# Reshaping a minibinder against a Claviceps velvet domain

The starting design was a 65-residue minibinder that laid its β-sheet across the strands and loops of a velvet domain-containing protein from Claviceps. All structures and binding effects described here were computed, not measured.

Target: MTKTEVFVQDPYRAQTGAPPCRVQVMTSIHPPIKAQFFPTEIYRGSVFAIANVHRDDGAPPPTDALNGTFIVTGFFEQMESEDKEICLFSWDELSFTTPGTFSLLIEVYEADSTGATLLGQVPTRKFTVMKEAVTGEPIVK

Starting binder: MIPGLRVERYPGDISVYIFRTRGKEVAVVRYAVDGVRILEIRVADTEEEVERRAERVVERIRRRQ

A model of the two together, with the target as the first chain:
């Protein structure tokens, strides 16, 4: 068993009953989507993650439904106060190109000399992607 | 395991992982500089183009070795 538990940071963590995040098409998702895991191996210098779009209704997403950098490398950081290592991922330039209700499946892989192995995966909270700006909701007064 | 993953190895401990996801071709180039492992990522619409882009990365890395 080599599965690694991957976590998505708030506000994009999937939770039962949580309302979808509302975003506008062609607008960078902010704050960035972030994910992490705690390595169980000492040396994991070749790790990357993919954000894959899934439609709420199960239909295939449109071609190019996600714009920007959807594959990112892991950044390893030593947490001295806890005497353990963490691997962080951040999607800083990511936006949807079409309206709909989607989630992203975060897939984390380790690349070595023999291939790439899925370490773990986790879905994000749903996104409701709109064509018009969500002007009546986001920042009040 | 990424479905359809193809791995190409080059001299100098360089590996290239080529696969298709979300309608795009992706090449991940894995190499090391002074013991530090690095990944460089290229994306294209076709396998031919992504392979060409990956080859340019490999050539650059090998010139610096």
């Amino acid at each position: 068993m080599t599965k690694t538990e991957v976590f998505v940071q708030d506000p994009y963590r999937a939770q039962t009953g949580a309302p979808p995040c509302r975003v506008q098409v062609m607008t960078s998702i902010h704050p960035p989507i972030k994910a992490q895991f705690f390595p169980t191996e000492i040396y994991r210098g070749s790790v990357f993650a993919i954000a894959n779009v899934h439609r709420d209704d199960g239909a295939p997403p449109p071609t190019d439904a996600l714009n920007g950098t959807f594959i990112v490398t892991g950044f390893f950081e030593q947490m001295e106060s806890e005497d353990k290592e963490i691997c962080l991922f951040s999607w800083d330039e990511l936006s949807f190109t079409t309206p709909g209700t989607f989630s992203l499946l975060i897939e984390v892989y380790e690349a070595d000399s023999t291939g790439a192995t899925l370490l773990g995966q986790v879905p994000t909270r749903k996104f409701t992607v709109m064509k018009e700006a969500v002007t009546g909701e986001p920042i009040v007064k | 395991m990424i479905p359809g993953l193809r791995v190409e190895r080059y001299p100098g401990d360089i590996s290239v992982y080529i696969f298709r996801t979300r309608g795009k071709e992706v090449a991940v180039v894995r190499y090391a500089v002074d013991g530090v492992r690095i990944l460089e990522i290229r994306v294209a619409d076709t396998e031919e183009e992504v392979e060409r882009r990956a080859e340019r990365v490999v050539e650059r890395i090998r010139r610096r070795q």

In the middle of the interface, binder F19 rested on target F48 and I50, while binder L39 covered target S46, V47, F48 and T73. On one flank, binder T21 and R22 met target F70. On the other, binder Y17 hydrogen-bonded to the backbone of target D112, and binder R30 to target S46 and the backbone of A111. Each round changed binder residues in the best design so far and was judged against that design.

## Round 1: T21→H/R30→V

T21→H/R30→V likely disfavored complex formation, according to the prediction. No reliable pose emerged. Valine cannot make the arginine's hydrogen bonds to target S46 and A111, a plausible cost, but its effect could not be separated from that of the larger histidine beside target F70.

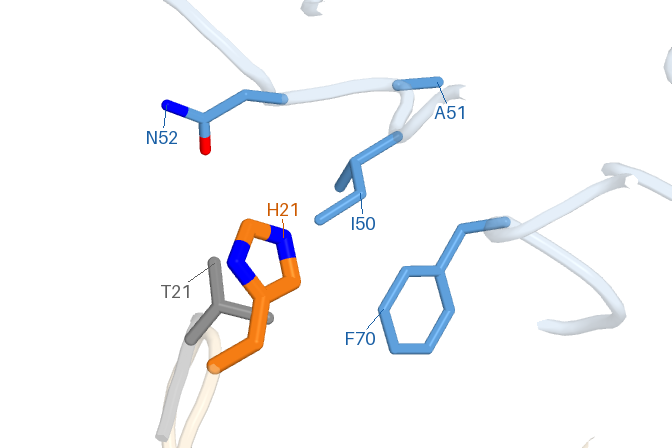
T21→H near target I50, N52 and F70, with the old side chain gray, the new one orange and target residues blue. Dashes in these pictures mark polar contacts in a single prediction; a bond that most other predictions lack is treated as absent in the text.

## Round 2: R9→Y/F19→L/R22→L

With R9→Y/F19→L/R22→L, the modelled binder appeared to hold the target less tightly, and its placement became uncertain. Leucine at 19 may have covered target F48 and I50 less well than the ring had. Binder R22 had also lain against target N52, V53 and F70, whereas R9 only grazed target S113.

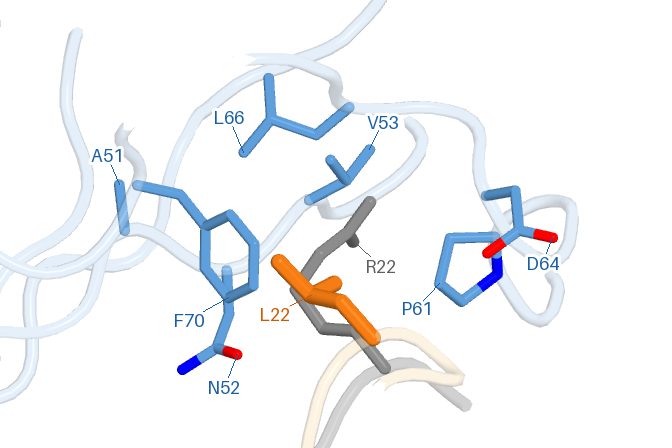
R22→L beside target N52, V53 and F70.

## Round 3: R30→V/R53→L

For the R30→V/R53→L variant, predicted affinity declined, again without a dependable pose. Binder R53 sat on the helix with no lasting target contact, so suspicion fell on losing R30's hydrogen bonds, although an effect on the binder's fold remained possible.

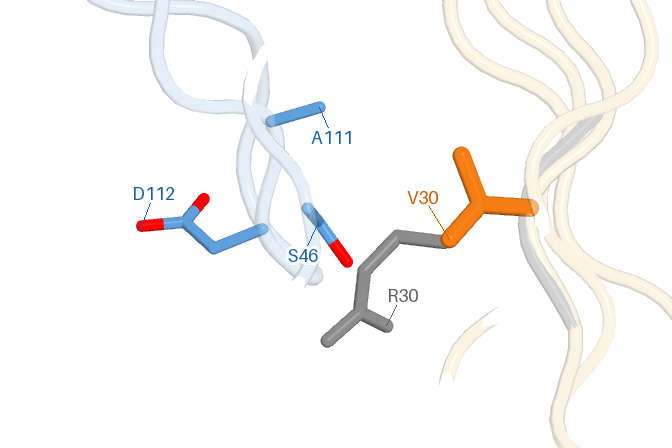
R30→V laid onto the earlier design's pose, near target S46, A111 and D112.

## Round 4: R9→S/R22→N

R9→S/R22→N raised predicted affinity greatly. Where the loop arginine had simply leaned on the target, asparagine hydrogen-bonded to the backbone of target A51 and V53 while staying against F70. A short amide suits exposed backbone, which may explain the gain, though S9, clear of the target, could have helped indirectly. Both changes were carried forward.

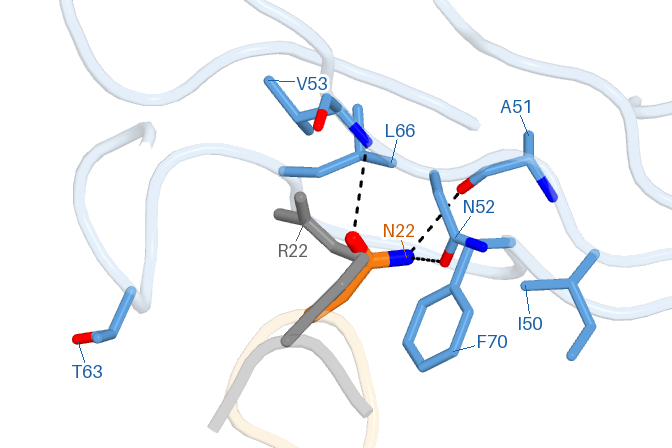
R22→N beside target A51, V53 and F70.

## Round 5: T21→Q/N22→H/R37→E

With T21→Q/N22→H/R37→E installed, the binder was expected to be far inferior. Binder H22 kept the bond to target A51 but lost the one to V53. Binder Q21 added contact with target I50, and E37 bonded to the backbone of target S46, so the contacts hardly explained so large a drop.

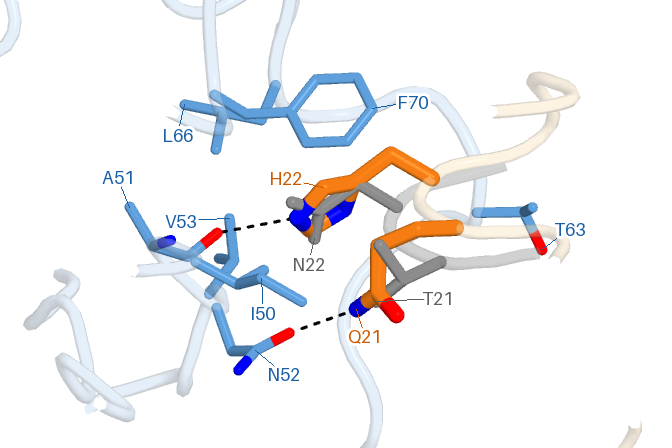
N22→H and T21→Q near target I50, A51, V53 and F70.

## Round 6: T21→H/N22→R/Y31→G

T21→H/N22→R/Y31→G was computed to be much looser than the best design so far. Binder H21 reached target I50, but R22 gave up the asparagine's backbone bonds and touched only target F70. Binder Y31 had no persistent target contact; glycine, a poor strand former, may have weakened the binder's own sheet.

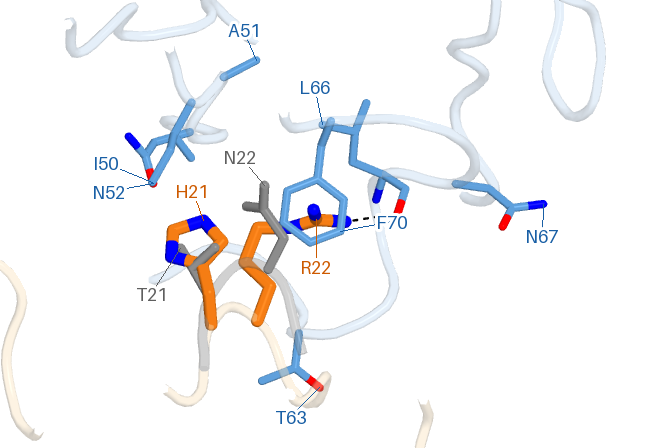
N22→R and T21→H near target I50, N52 and F70.

## Round 7: L5→Y/T21→S/K24→Q

L5→Y/T21→S/K24→Q was predicted to disfavor complex formation strongly. The contacts did not show why: binder S21 still bonded to target N52, Q24 still lay on target F70, and Y5 even added a bond to the backbone of target A116.

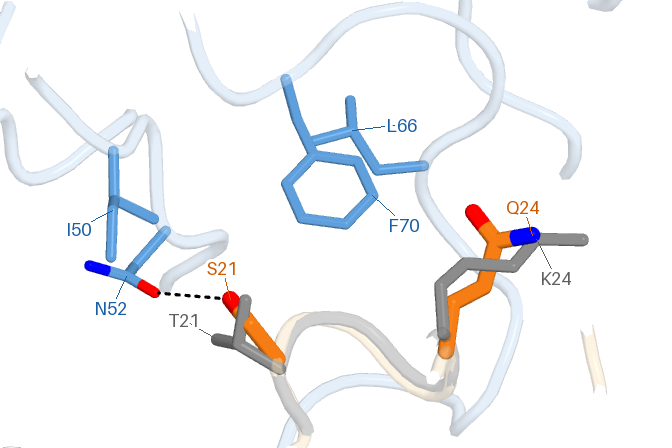
T21→S and K24→Q near target N52 and F70.

## Round 8: V7→L/K24→V

With V7→L/K24→V, the binder appeared in the prediction to bind far less tightly. Lysine's long aliphatic stem had reached target F70, and valine did not. The pose shifted, binder V26 and V43 left that ring too, and N22 lost its bond to target V53. Binder L7 made no lasting contact, and either change could have caused the movement.

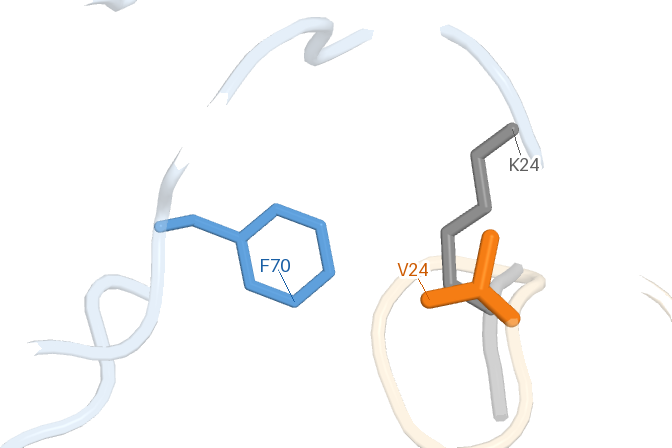
K24→V beside target F70.

## Round 9: I2→V/F19→S/R30→K

For I2→V/F19→S/R30→K, computed affinity fell steeply, and no trustworthy pose was found. Serine removed the ring that had covered target I50, a likely penalty on a hydrophobic surface. The other changes shortened a side chain resting on target F48 and Y109 and removed the guanidinium group near target S46 and A111.

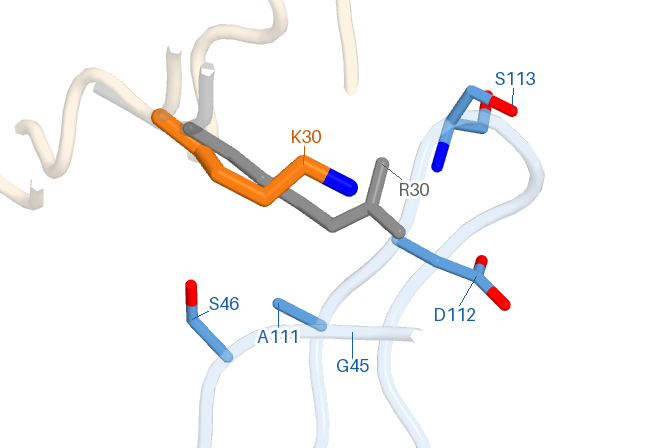
R30→K near target S46, A111 and D112.

## Round 10: Y17→L/T21→H/N22→R

Y17→L/T21→H/N22→R raised the predicted affinity. Binder L17 traded tyrosine's bond to target D112 for nonpolar contact extending to A116. Binder H21 lay across target I50, N52 and F70, and R22 now reached the backbone of target P61 and P62, whose carbonyls suit arginine's donors.

The same changes at 21 and 22 had fared badly in round 6, suggesting that L17 helped, G31 hurt, or both. All three changes were carried forward.

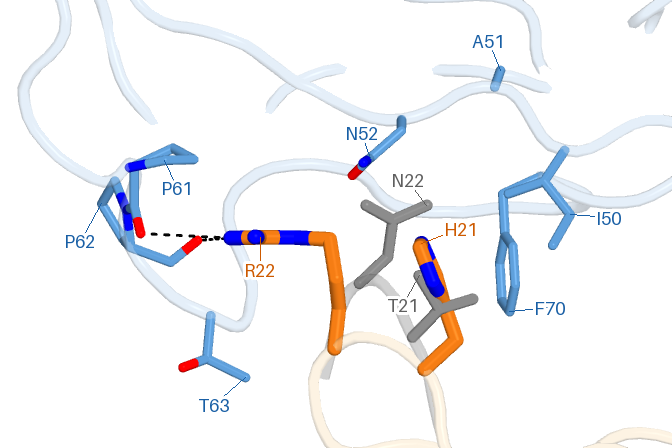
N22→R and T21→H near target I50, N52, P61, P62 and F70.

## Round 11: R37→E/L39→V

With R37→E/L39→V in place, the design was predicted to be an inferior binder. Binder R37 and L39 had made backbone-to-backbone bonds with target R44 and G45, and both disappeared. The shorter valine also let go of target V47, F48 and A111. A new bond from binder E37 to target S46 apparently did not compensate.

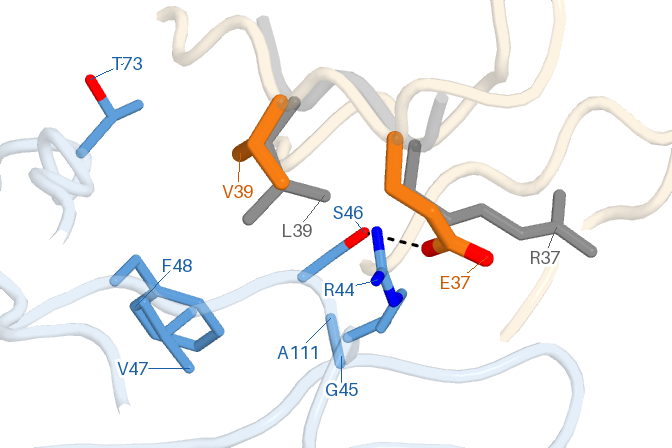
L39→V and R37→E near target R44, G45, S46 and F48.

## Round 12: R30→K/R37→P

R30→K/R37→P came out probably indistinguishable in modelled affinity from the best design so far, and was not kept. Lysine stayed against target A111 and D112 without the hydrogen bond, and proline, which lacks a backbone NH, lost the bond to target R44. Neither bond seemed essential here.

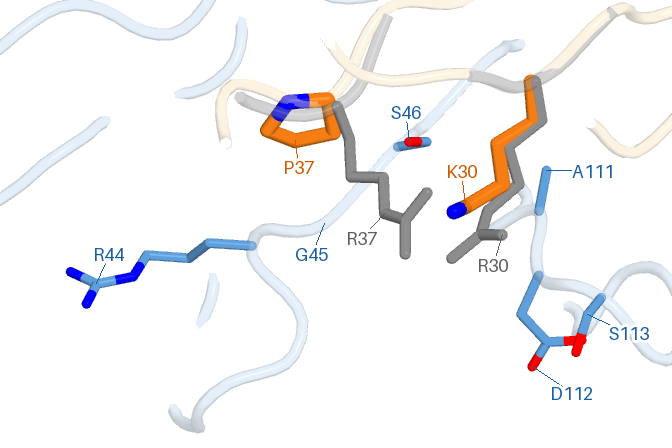
R30→K and R37→P near target R44, S46, A111 and D112.

## Round 13: I2→V/H21→I/R22→S

I2→V/H21→I/R22→S likely disfavored the modelled complex. Binder V2 still met target Y109, but I21 held only target I50, leaving N52 and F70. Serine bonded to target N52 instead of reaching the P61 loop, so a reduced hold on this flank was a plausible cause.

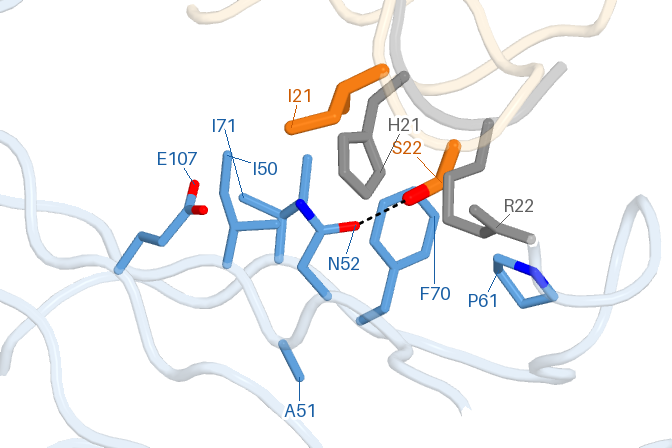
R22→S and H21→I near target I50, N52, P61 and F70.

## Round 14: I2→R/L17→Y/L39→V

With I2→R/L17→Y/L39→V, the binder was predicted to bind much less tightly and could not be placed reliably. A charge replaced the hydrophobic side chain on target Y109, position 17 regained its bulk, and the widely engaged L39 was shortened. Any of these could have contributed.

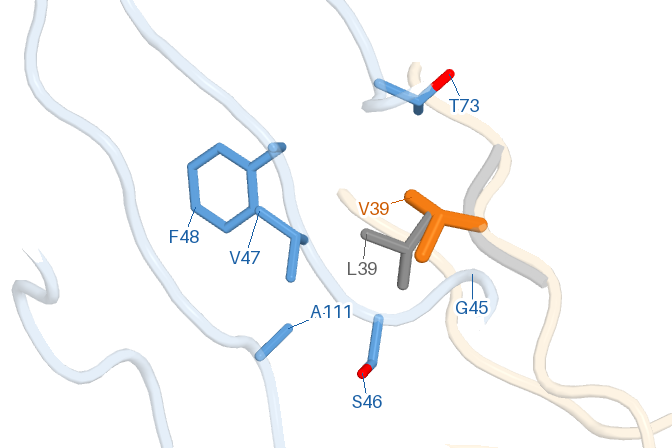
L39→V laid onto the earlier design's pose, near target S46, V47, F48 and A111.

## Round 15: M1→Q/R22→K/V28→A

For the M1→Q/R22→K/V28→A variant, expected affinity declined. Lysine kept the charge but bonded to target N52 and V53 instead of P61 and P62. Binder L39 and I41 also lost some packing, perhaps because A28 supported them less well, while Q1 gained a backbone bond to target A116.

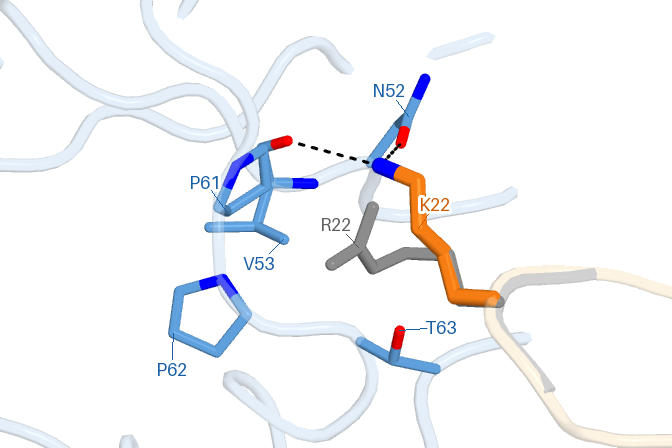
R22→K near target N52, V53, P61 and P62.

## Round 16: I2→F/H21→F/R22→Y

I2→F/H21→F/R22→Y lowered computed affinity sharply. Binder F2 added contact with target I50 and A116, F21 kept histidine's partners, and Y22 bonded to target N52 and V53. Apart from the lost bonds to target P61 and P62, the contacts offered little explanation.

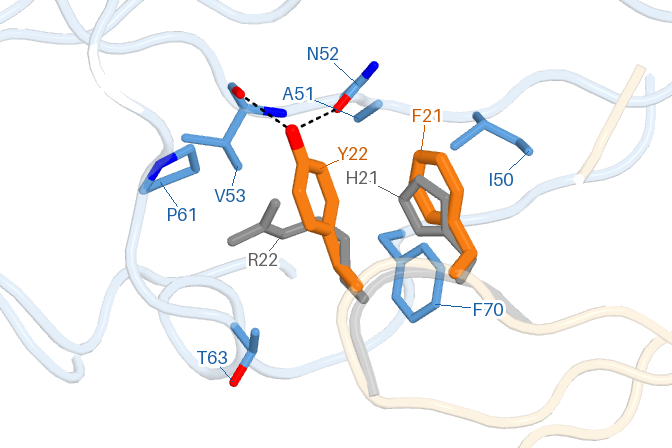
R22→Y and H21→F near target I50, N52, V53, P61 and F70.

## Round 17: S15→A/R30→V/V50→I

With S15→A/R30→V/V50→I installed, the binder was expected to be about equivalent, and the changes were not kept. Binder A15 settled against target S113, V30 retained only target D112, and binder I50 stayed off the interface. R30→V may have been easier to absorb than in rounds 1 and 3 because the arginine no longer bonded to target S46, though the accompanying changes also differed.

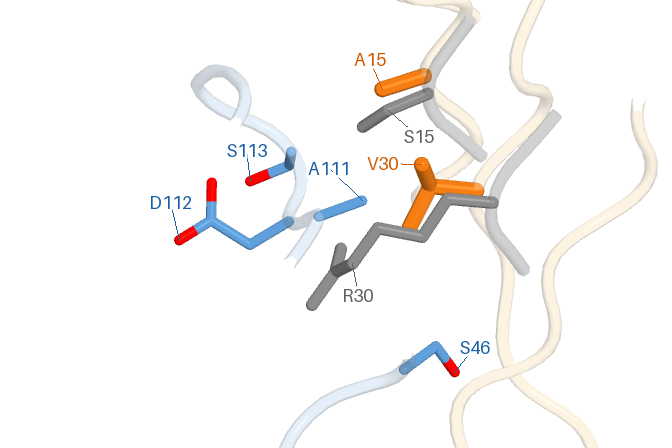
R30→V and S15→A near target A111, D112 and S113.

## The final design and what the target favors

The best design overall came from round 10: MIPGLRVESYPGDISVLIFRHRGKEVAVVRYAVDGVRILEIRVADTEEEVERRAERVVERIRRRQ

It differed from the start by R9→S/Y17→L/T21→H, position 22 having returned to arginine. It was predicted to bind far better than the start, with a confidently modelled interface.

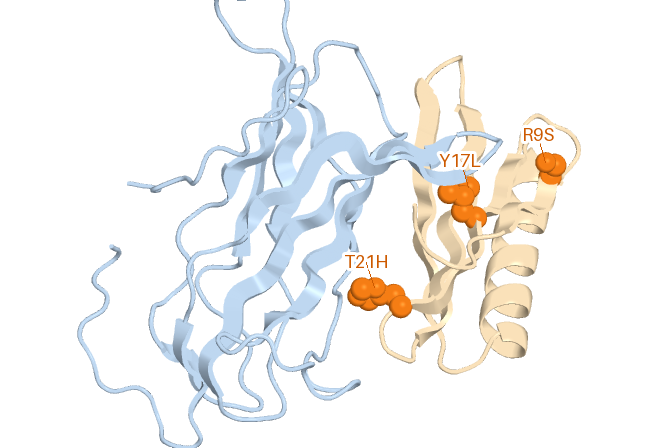
The final complex, with the target pale blue, the binder pale orange and the side chains that differ from the start as orange spheres.

The predictions favored a hydrophobic center, with binder F19 on target F48 and I50, L39 along target G45 to F48, and I41 on target I71 to T73. Beside it they favored aliphatic side chains, with binder I2 on target Y109 and L17 on target A111, G115 and A116. Target F70 was best surrounded by binder H21, K24, V26 and V43. Position 22 did best donating hydrogen bonds to target backbone, as asparagine to A51 and V53 or, alongside L17 and H21, as arginine to P61 and P62. Binder positions 30 and 37 tolerated some substitution in the final design.

Because changes always came in groups, these preferences remain inferences. On that footing, the predictions argued against shrinking binder F19, K24 or L39, putting glycine into the sheet, or loading positions 2, 21 and 22 together with large aromatic rings.